Designing a nanobody against a PAS domain S-box protein

The target is a PAS domain S-box protein from a Gammaproteobacteria bacterium.

Target sequence, possibly a single domain of the protein: MNYSQEFENISDLIHNASVGIHFVNSDGIIIYANSTELEMLGYTEGEYIGHHTSEFQLEDHILCDMMTRLGQQETLKNYPAKVKAKQGVKYVLFNSTAYFKDEKFVHTRCFAADIYKPVYDAFVSHSEYFK

Starting nanobody, numbered sequentially along the chain: QVQLVESGGGLVQAGGSLRLSCAASGFTSSTGSMHWYRQAPGKEREWVAAISISDGSTHYADSVKGRFTISRDNAKNTVYLQMNSLKPEDTAVYYCNVFLLIDGYDYDDYWGQGTQVTVSS

Backbone model:
């Protein structure tokens, strides 16, 4: 019997991923964030989890657009956004999907990569999301 | 066991003020946040304001910033929403929500029954 090496559980893998990860529920509340996201933004768990996403988004219309698309089961690829980190504005690319159970939205799966402002400007200039 | 009771709603003229209260019981809170949401007829429920249980910091939706103030009396475990300069578009049922972080993967969240605010033009 061939036996594969056991690897760590999925929760530990997600929590220690080198990209920021957070989940937002249907009420707009961040219900999970991995250590990389917390570190990237400079927040403790208590400052970030349990809080509404609009507390950290600088542009309400962008947050609204992302949540609307995810609620319609659209995948977000390299969606450029500005976020309010503890030390100031950060520029991120979101790569996000939504988890549905029994055809009901449960939460987002948001992957966040911090980027330099010139990279953000380039994505905004070429984005299909802002036409 | 956990109970949230909103009060202070009512009918008010545009430009007026109301103070909402949310009395919370049945839990010992240490990490999390308390929120106000509102829902107007035919619209989705929207977030209004939050106060952190952890550090007392406050946050507001753009539509209410500068007019509404959220505060908390820790001794009474009660959160308040002072609503000033009210407009007809503030008419809604206002809900209190408490989010309690248990650990990195588990949380409890609780909702009150709501209190009606009606702003006449």
């Amino acid at each position: 019997m061939n036996y594969s090496q056991e690897f760590e559980n999925i929760s530990d893998l997600i929590h220690n991923a080198s990209v920021g990860i957070h989940f937002v529920n249907s009420d707009g509340i961040i219900i999970y964030a991995n250590s990389t996201e917390l570190e990237m933004l400079g927040y403790t768990e208590g400052e970030y989890i349990g809080h509404h996403t609009s507390e950290f988004q600088l542009e309400d219309h962008i947050l609204c657009d992302m949540m609307t698309r995810l609620g319609q089961q659209e995948t977000l690829k390299n969606y450029p956004a500005k976020v309010k980190a503890k030390q100031g504005v950060k520029y991120v690319l979101f790569n996000s999907t939504a988890y549905f159970k029994d055809e009901k939205f449960v939460h987002t799966r948001c992957f966040a990569a911090d980027i330099y402002k010139p990279v953000y400007d380039a994505f905004v200039s070429h984005s299909e999301y802002f036409k | 066991q956990v109970q949230l009771v909103e009060s202070g709603g009512g009918l008010v003229q545009a430009g007026g003020s109301l103070r909402l209260s949310c009395a919370a019981s049945g839990f010992t809170s240490s990490t999390g946040s308390m929120h106000w949401y509102r829902q107007a007829p035919g619209k989705e429920r929207e977030w209004v304001a939050a106060i952190s249980i952890s550090d007392g910091s406050t946050h507001y939706a753009d539509s209410v910033k500068g007019r509404f103030t959220i505060s908390r009396d820790n001794a009474k475990n009660t959160v308040y929403l002072q609503m000033n300069s009210l407009k007809p578009e503030d008419t809604a049922v206002y809900y209190c929500n408490v989010f309690l972080l248990i650990d990195g993967y588990d949380y409890d969240d609780y909702w009150g029954q709501g209190t009606q605010v009606t702003v006449s033009s």

Every structure and binding outcome here is a computational estimate, and none has been measured.

1. Y105F/Y107K changes two tyrosines in the binder's CDR3 loop. Tyr105 lies against target Ser11 and Tyr32 and hydrogen-bonds to the Ser11 backbone, while Tyr107 rests on target Ile31. The design is predicted to bind far worse than the start, which remains the parent sequence. No reliable binding arrangement emerges. A charged lysine may be a poor partner for nonpolar Ile31, but the two swaps cannot be judged separately.

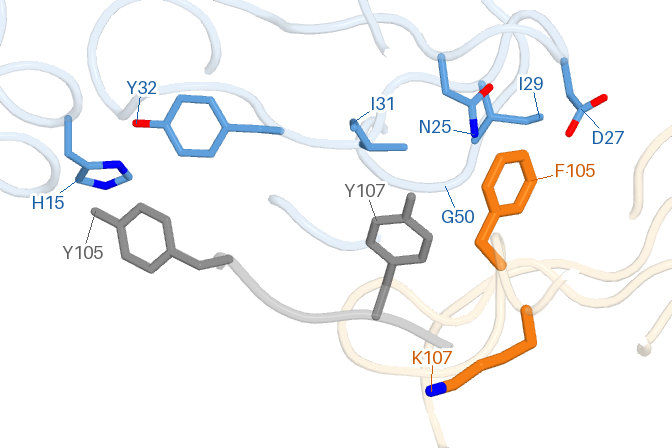
Y105F/Y107K overlaid on the parent's pose, with old side chains in gray, new ones in orange and target residues, including Ile31 and Tyr32, in blue. These views use one predicted model apiece and draw its polar contacts as dashes; the text counts only contacts that most of the models share.

2. G104I replaces a CDR3 glycine that only grazes target Tyr32 and Glu45. This design is predicted to bind better and becomes the parent sequence. Ile104 sits against target His15, Tyr32 and Glu45, so the gain probably comes from covering surface that glycine, with no side chain, leaves open.

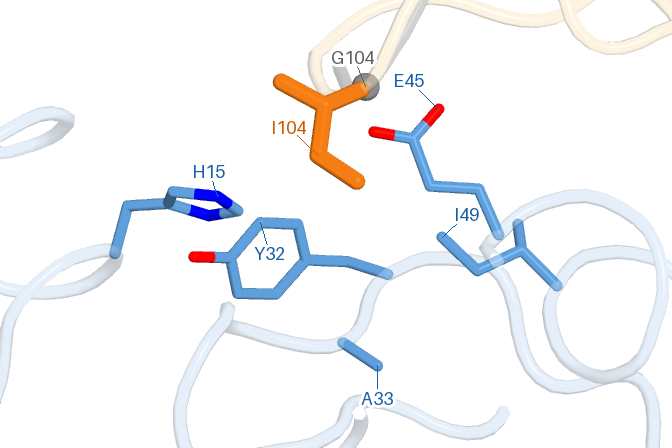
G104I beside target His15, Tyr32 and Glu45.

3. S54T/F99L/L101F alters CDR2 and CDR3. Binder Ser54 brushes target Gly46, Phe99 covers target Ile29, Ile31, Ile49 and Gly50, and Leu101 meets target Glu45 and Ile49. Predicted binding is far worse, so the parent sequence stays. With no dependable model of the complex, the cause is uncertain: leucine may fit the isoleucine patch poorly, or a ring at 101 may crowd its edge.

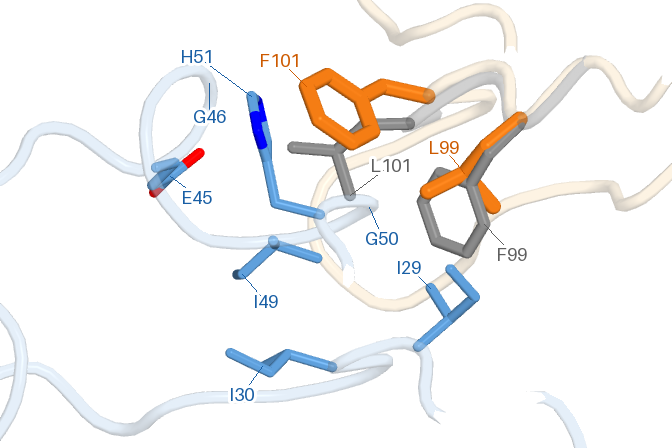
F99L/L101F overlaid on the parent's pose, near target Ile29, Glu45, Ile49 and Gly50.

4. S54Y/H59Y/F99L again changes binder Ser54, at the edge of target Gly46, and Phe99, on the isoleucine patch. It also replaces CDR2 His59, which touches and hydrogen-bonds to target Glu55. The design is predicted to bind much worse and is dropped. Its placement on the target is unresolved. F99L, shared with design 3, is a suspect, though either new tyrosine could contribute.

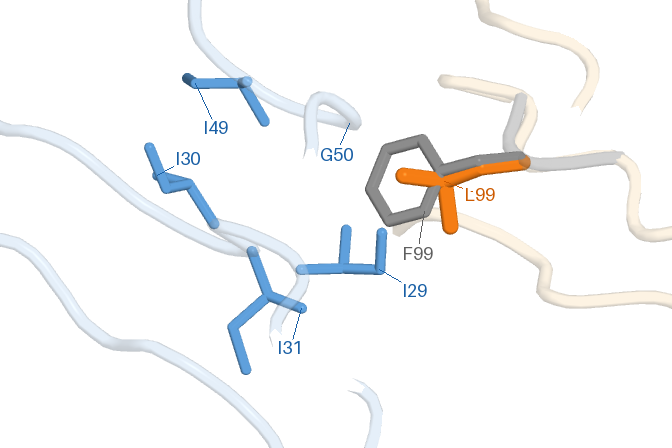
F99L overlaid on the parent's pose, among target Ile29, Ile31 and Ile49.

5. A50I/H59N/Y107K changes two CDR2 neighbors of target Glu55, the lightly touching Ala50 and the hydrogen-bonded His59, along with Tyr107 on target Ile31. The prediction is for worse binding, and the swaps are discarded. The nanobody docks differently, with Ile50 and Asn59 against target Gly50 and Asn59 hydrogen-bonded to its backbone. Binder Lys107 ends up near target Lys101, where repulsion may add to the cost of losing the Glu55 bond.

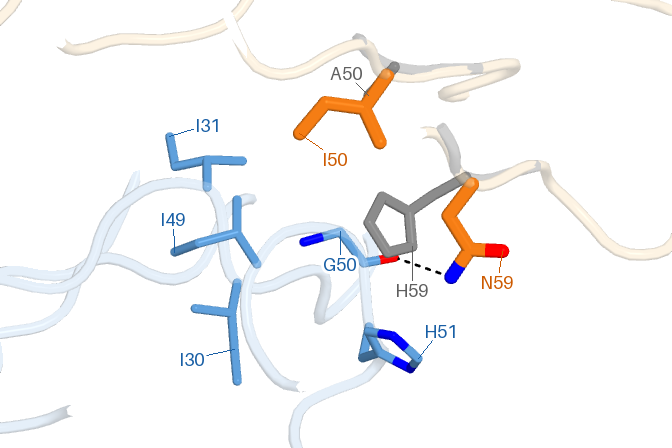
A50I/H59N near target Ile49, Gly50 and His51, with the parent overlaid on this design's pose.

6. G32R/I53F/Y105F touches all three loops. Neither Gly32 in CDR1 nor Ile53 in CDR2 makes a consistent contact, while Tyr105 lies on target Ser11 and Tyr32. Predicted to bind far better, this design becomes the parent sequence. Arg32 forms a salt bridge with target Glu45 and leans on Gly46, while binder Ile104 loses its Glu45 contact. Phe53 finds no regular partner, and Phe105 keeps the tyrosine's contacts. The new charge pair is the likeliest explanation, although it is not tested alone.

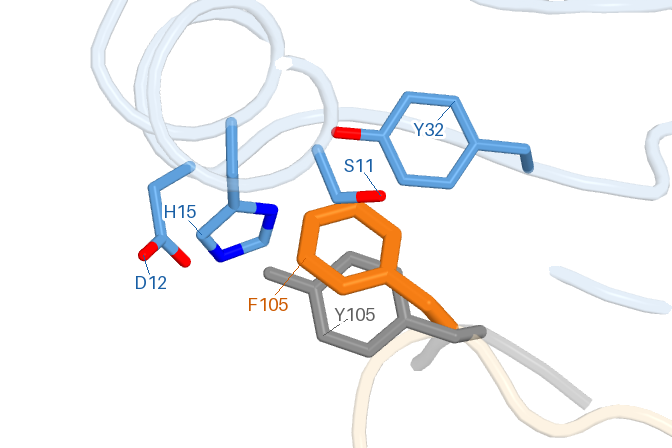
Y105F beside target Ser11, His15 and Tyr32.

7. L101R/F105W replaces CDR3 Leu101, now only skimming target Glu45, and Phe105, on target Ser11 and Tyr32. Predicted binding is about the same, and the parent sequence is kept. Arg101 makes a salt bridge with Glu45, and Trp105 hydrogen-bonds to Ser11 and reaches target Ile14 and Phe23. Binder Asp55 also pairs with target Lys84. The contacts do not explain why these additions bring no net gain.

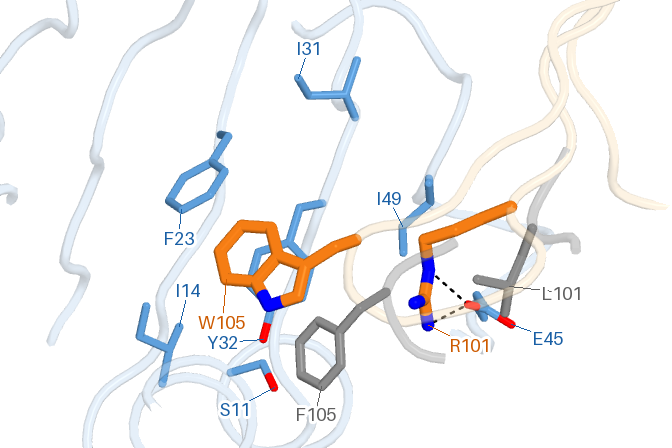
L101R/F105W with target Ser11, Ile14, Phe23 and Glu45.

8. H59R puts arginine in place of the CDR2 histidine resting on target Glu55. The design is predicted to bind far worse and is set aside. Arg59 keeps that contact and even adds a salt bridge to Glu55, so the contacts alone do not account for the loss. Perhaps the longer side chain fits only by disturbing how the nanobody sits.

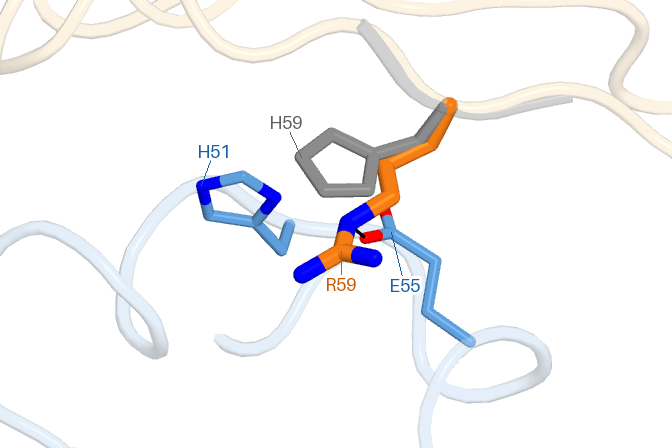
H59R near target His51 and Glu55, with the parent overlaid on this design's pose.

9. T31P/F99G changes CDR1 Thr31, which has no stable partner, and CDR3 Phe99, which covers target Ile31, Ile49 and Gly50. Much worse binding is predicted, and neither swap is kept. Neither new residue holds a contact, although binder Tyr107 now meets target Ile29 and Gly50. Removing a large nonpolar side chain from this patch is the probable cost, and proline may also strain CDR1.

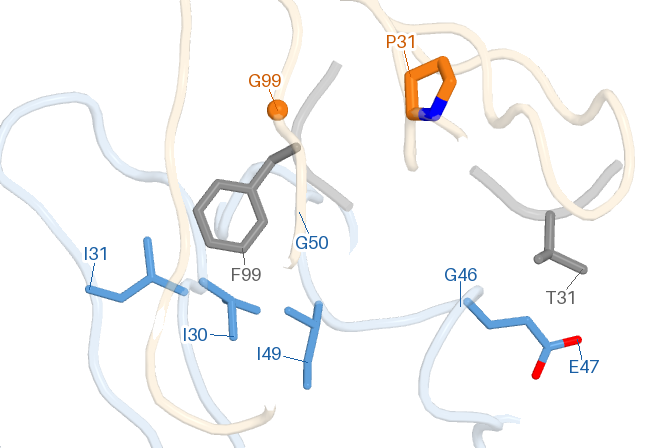
T31P/F99G with target Ile31, Glu47, Ile49 and Gly50.

10. R32N/F99P replaces the arginine paired with target Glu45 and the phenylalanine on the isoleucine patch. This design is predicted to bind far worse, leaving the parent sequence in place. Asn32 just reaches target Gly46 and His51, and Pro99 retains only target Gly50. The lost salt bridge and the lost hydrophobic contact could both matter.

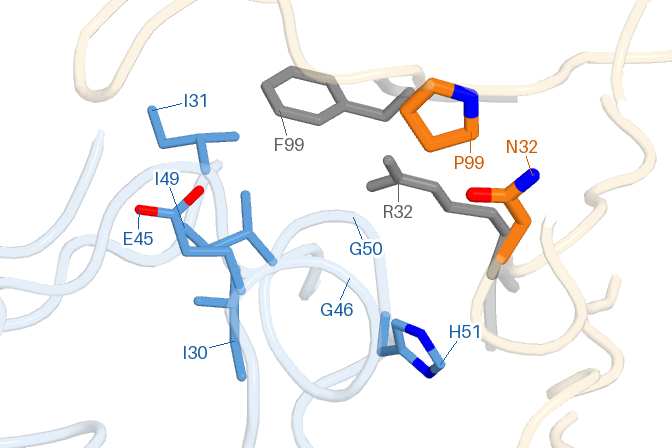
R32N/F99P with target Glu45, Gly46, Gly50 and His51.

11. T31S/R32G/L101R changes binder Thr31, without a regular contact, Arg32, on target Glu45 and Gly46, and Leu101, at the fringe of Glu45. Binding is predicted to be much worse, and the design is dropped. Ser31 and Gly32 make no lasting contact, while Arg101 takes over the Glu45 salt bridge and lies on target Ile49. Since design 7 tolerates L101R, losing Arg32 is the likely cause. The same charge delivered from another loop is apparently no substitute.

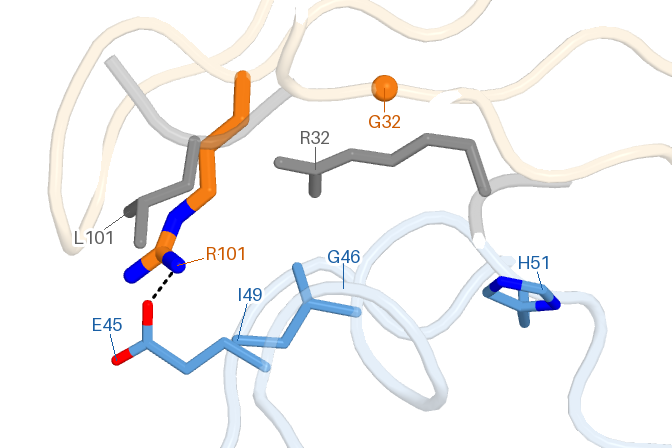
R32G/L101R with target Glu45, Gly46 and Ile49.

12. L101Y exchanges the CDR3 leucine that grazes target Glu45 for tyrosine. The result is predicted to bind far worse, so leucine stays. Tyr101 makes fuller contact, against target Glu45 and Ile49, which leaves the decline unexplained. A rigid ring may crowd this site, an idea consistent with Phe101 in design 3.

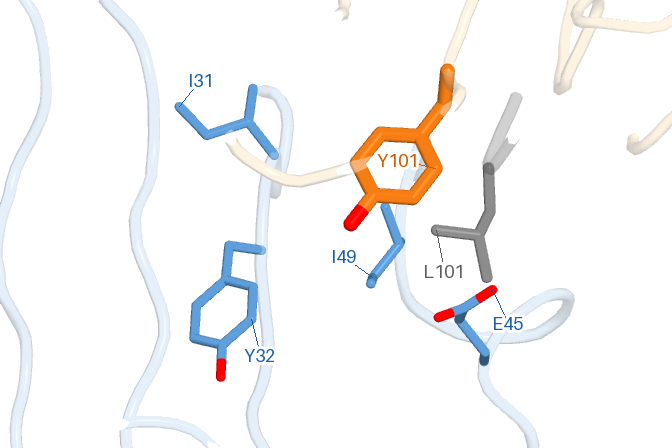
L101Y beside target Glu45 and Ile49.

13. S54R/F99M changes CDR2 Ser54, now in faint contact with target Glu47, and Phe99, on target Ile31, Ile49 and Gly50. The pair is predicted to bind better, and both swaps enter the parent sequence. Arg54 lies along target Tyr43 and Glu47 and forms a salt bridge with Glu55, while Met99 keeps Ile31 and Gly50. Elsewhere, binder Ser33 gains a backbone hydrogen bond to target His51, framework Glu44 pairs with target Lys104, and binder His59 meets target Ser54. Arginine plausibly suits this acidic surface, and flexible methionine may fit where branched leucine does not, but neither swap can take sole credit.

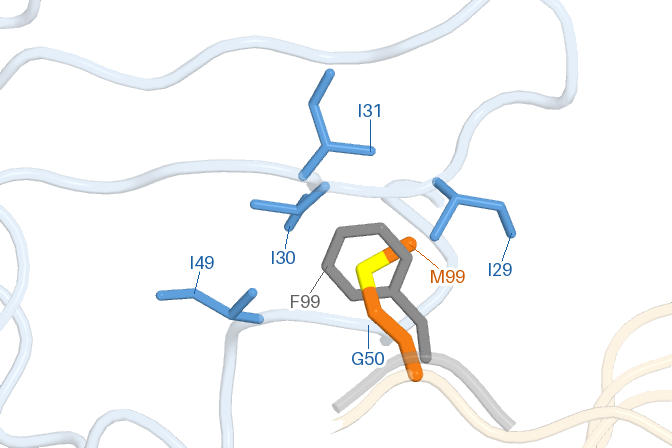
F99M among target Ile31, Ile49 and Gly50.

14. S52G/R54I/H59G changes three CDR2 residues that converge on target Glu55. Ser52 hydrogen-bonds to it and to target His51, Arg54 supplies the salt bridge, and His59 touches it while hydrogen-bonding to target Ser54. The design is predicted to bind far worse and is not retained. No trustworthy pose is found, probably because none of the new residues can continue this network of polar side chains.

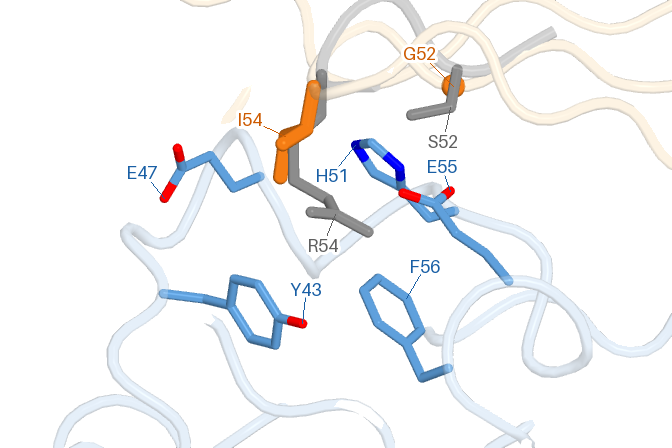
S52G/R54I overlaid on the parent's pose, near target Tyr43, Glu47, His51 and Glu55.

15. S52A/D55F replaces binder Ser52, bonded to target His51 and Glu55, and binder Asp55, whose negative charge lies near that same glutamate. Predicted binding is worse, and the parent sequence stands. Ala52 scarcely reaches the serine's partners, and Phe55 has no consistent contact. Binder Arg54 gives up target Tyr43 and Glu55 to pair with Glu47, close to the target's positive Lys86. The lost hydrogen bonds and this rearrangement seem to outweigh any relief from removing the aspartate.

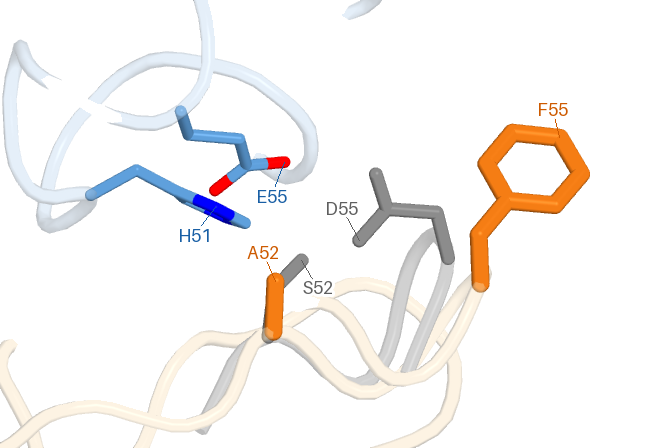
S52A/D55F beside target His51 and Glu55.

16. S52G changes only the CDR2 serine that hydrogen-bonds to target His51 and Glu55. On its own, this swap is predicted to make binding far worse, and it is rejected. The complex cannot be modelled with confidence. Loss of the hydroxyl is the likely reason, and glycine's extra flexibility may explain why the drop exceeds that of the alanine-containing design 15.

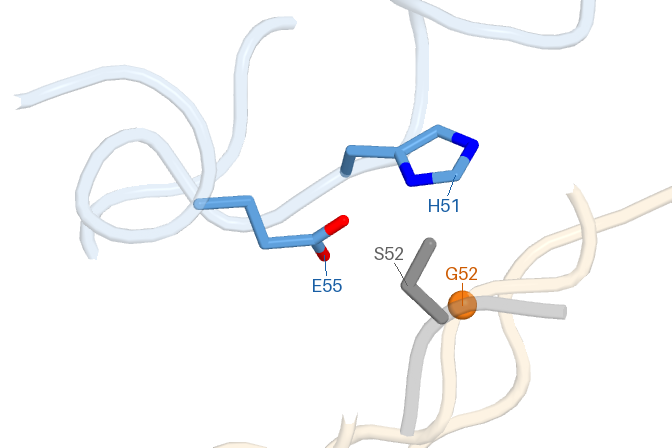
S52G beside target His51 and Glu55.

17. S33P/A50G/S52E alters CDR1 Ser33, which touches target His51 and makes a backbone hydrogen bond to it, CDR2 Ala50, which brushes target His52, and Ser52, bonded to target His51 and Glu55. This combination is predicted to bind much worse and is discarded. It yields no convincing pose. Glutamate could repel Glu55, and proline lacks a backbone NH and restricts the loop, but their effects are not separated.

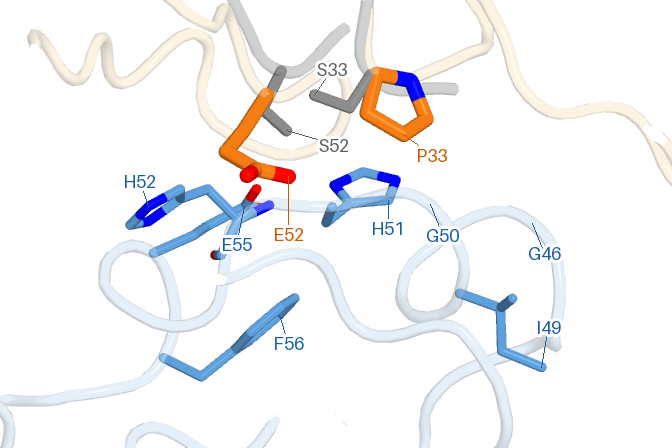
S33P/S52E overlaid on the parent's pose, near target His51, His52 and Glu55.

18. Y107S replaces the CDR3 tyrosine that now hydrogen-bonds to target Glu45 and rests against it and Ile49. Predicted binding is essentially unchanged, and the parent sequence is kept. Ser107 hydrogen-bonds to the backbone of target Ile31. Binder Tyr37, Met99 and Leu101 gain contacts with target Asp27, Ile29 and Ile49, respectively, while binder Ser52 loses its bond to target His51. These adjustments may offset the missing ring.

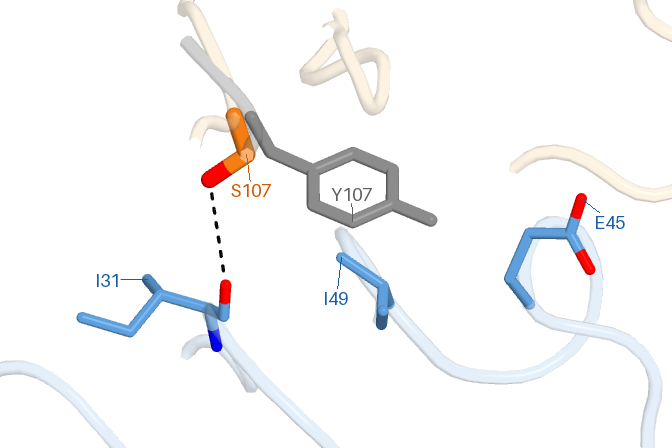
Y107S with target Ile31, Glu45 and Ile49.

The best overall is design 13, which carries G32R/I53F/S54R/F99M/G104I/Y105F. It is predicted to bind far better than the starting nanobody, with a confidently modelled interface.

Final sequence: QVQLVESGGGLVQAGGSLRLSCAASGFTSSTRSMHWYRQAPGKEREWVAAISFRDGSTHYADSVKGRFTISRDNAKNTVYLQMNSLKPEDTAVYYCNVMLLIDIFDYDDYWGQGTQVTVSS

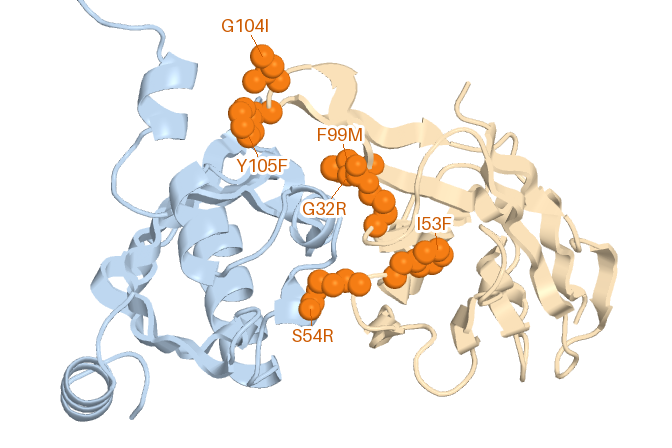
The whole final complex, with the target in pale blue, the binder in pale orange and side chains that differ from the start as orange spheres.

The predictions favor a binder that meets this target's glutamates with precisely placed positive charges: Arg32 for target Glu45, and Arg54 for the surface formed by target Tyr43, Glu47 and Glu55. Both arrive alongside other swaps, so their roles are inferred. Around target His51 and Glu55, the preference is for a small hydroxyl side chain at binder position 52 and histidine at 59, each supported by a single swap. In CDR1, Thr31 and Ser33 add backbone hydrogen bonds to target His51, and His35 bonds to the backbone of target Gly50.

In CDR3, the predictions favor methionine or phenylalanine at 99, over target Ile31 and Gly50. Isoleucine at 104 improves on glycine, although it is not among the final model's main contacts. Position 105 accommodates different aromatic rings, and 107 accepts serine as well as tyrosine.

The clearest things to avoid are glycine at binder position 52, arginine at 59 and tyrosine at 101. Designs that give up Arg32, put lysine at 107, or put leucine, glycine or proline at 99 are also predicted to bind worse, though always with other swaps present. An added salt bridge or a larger contact does not by itself ensure better predicted binding.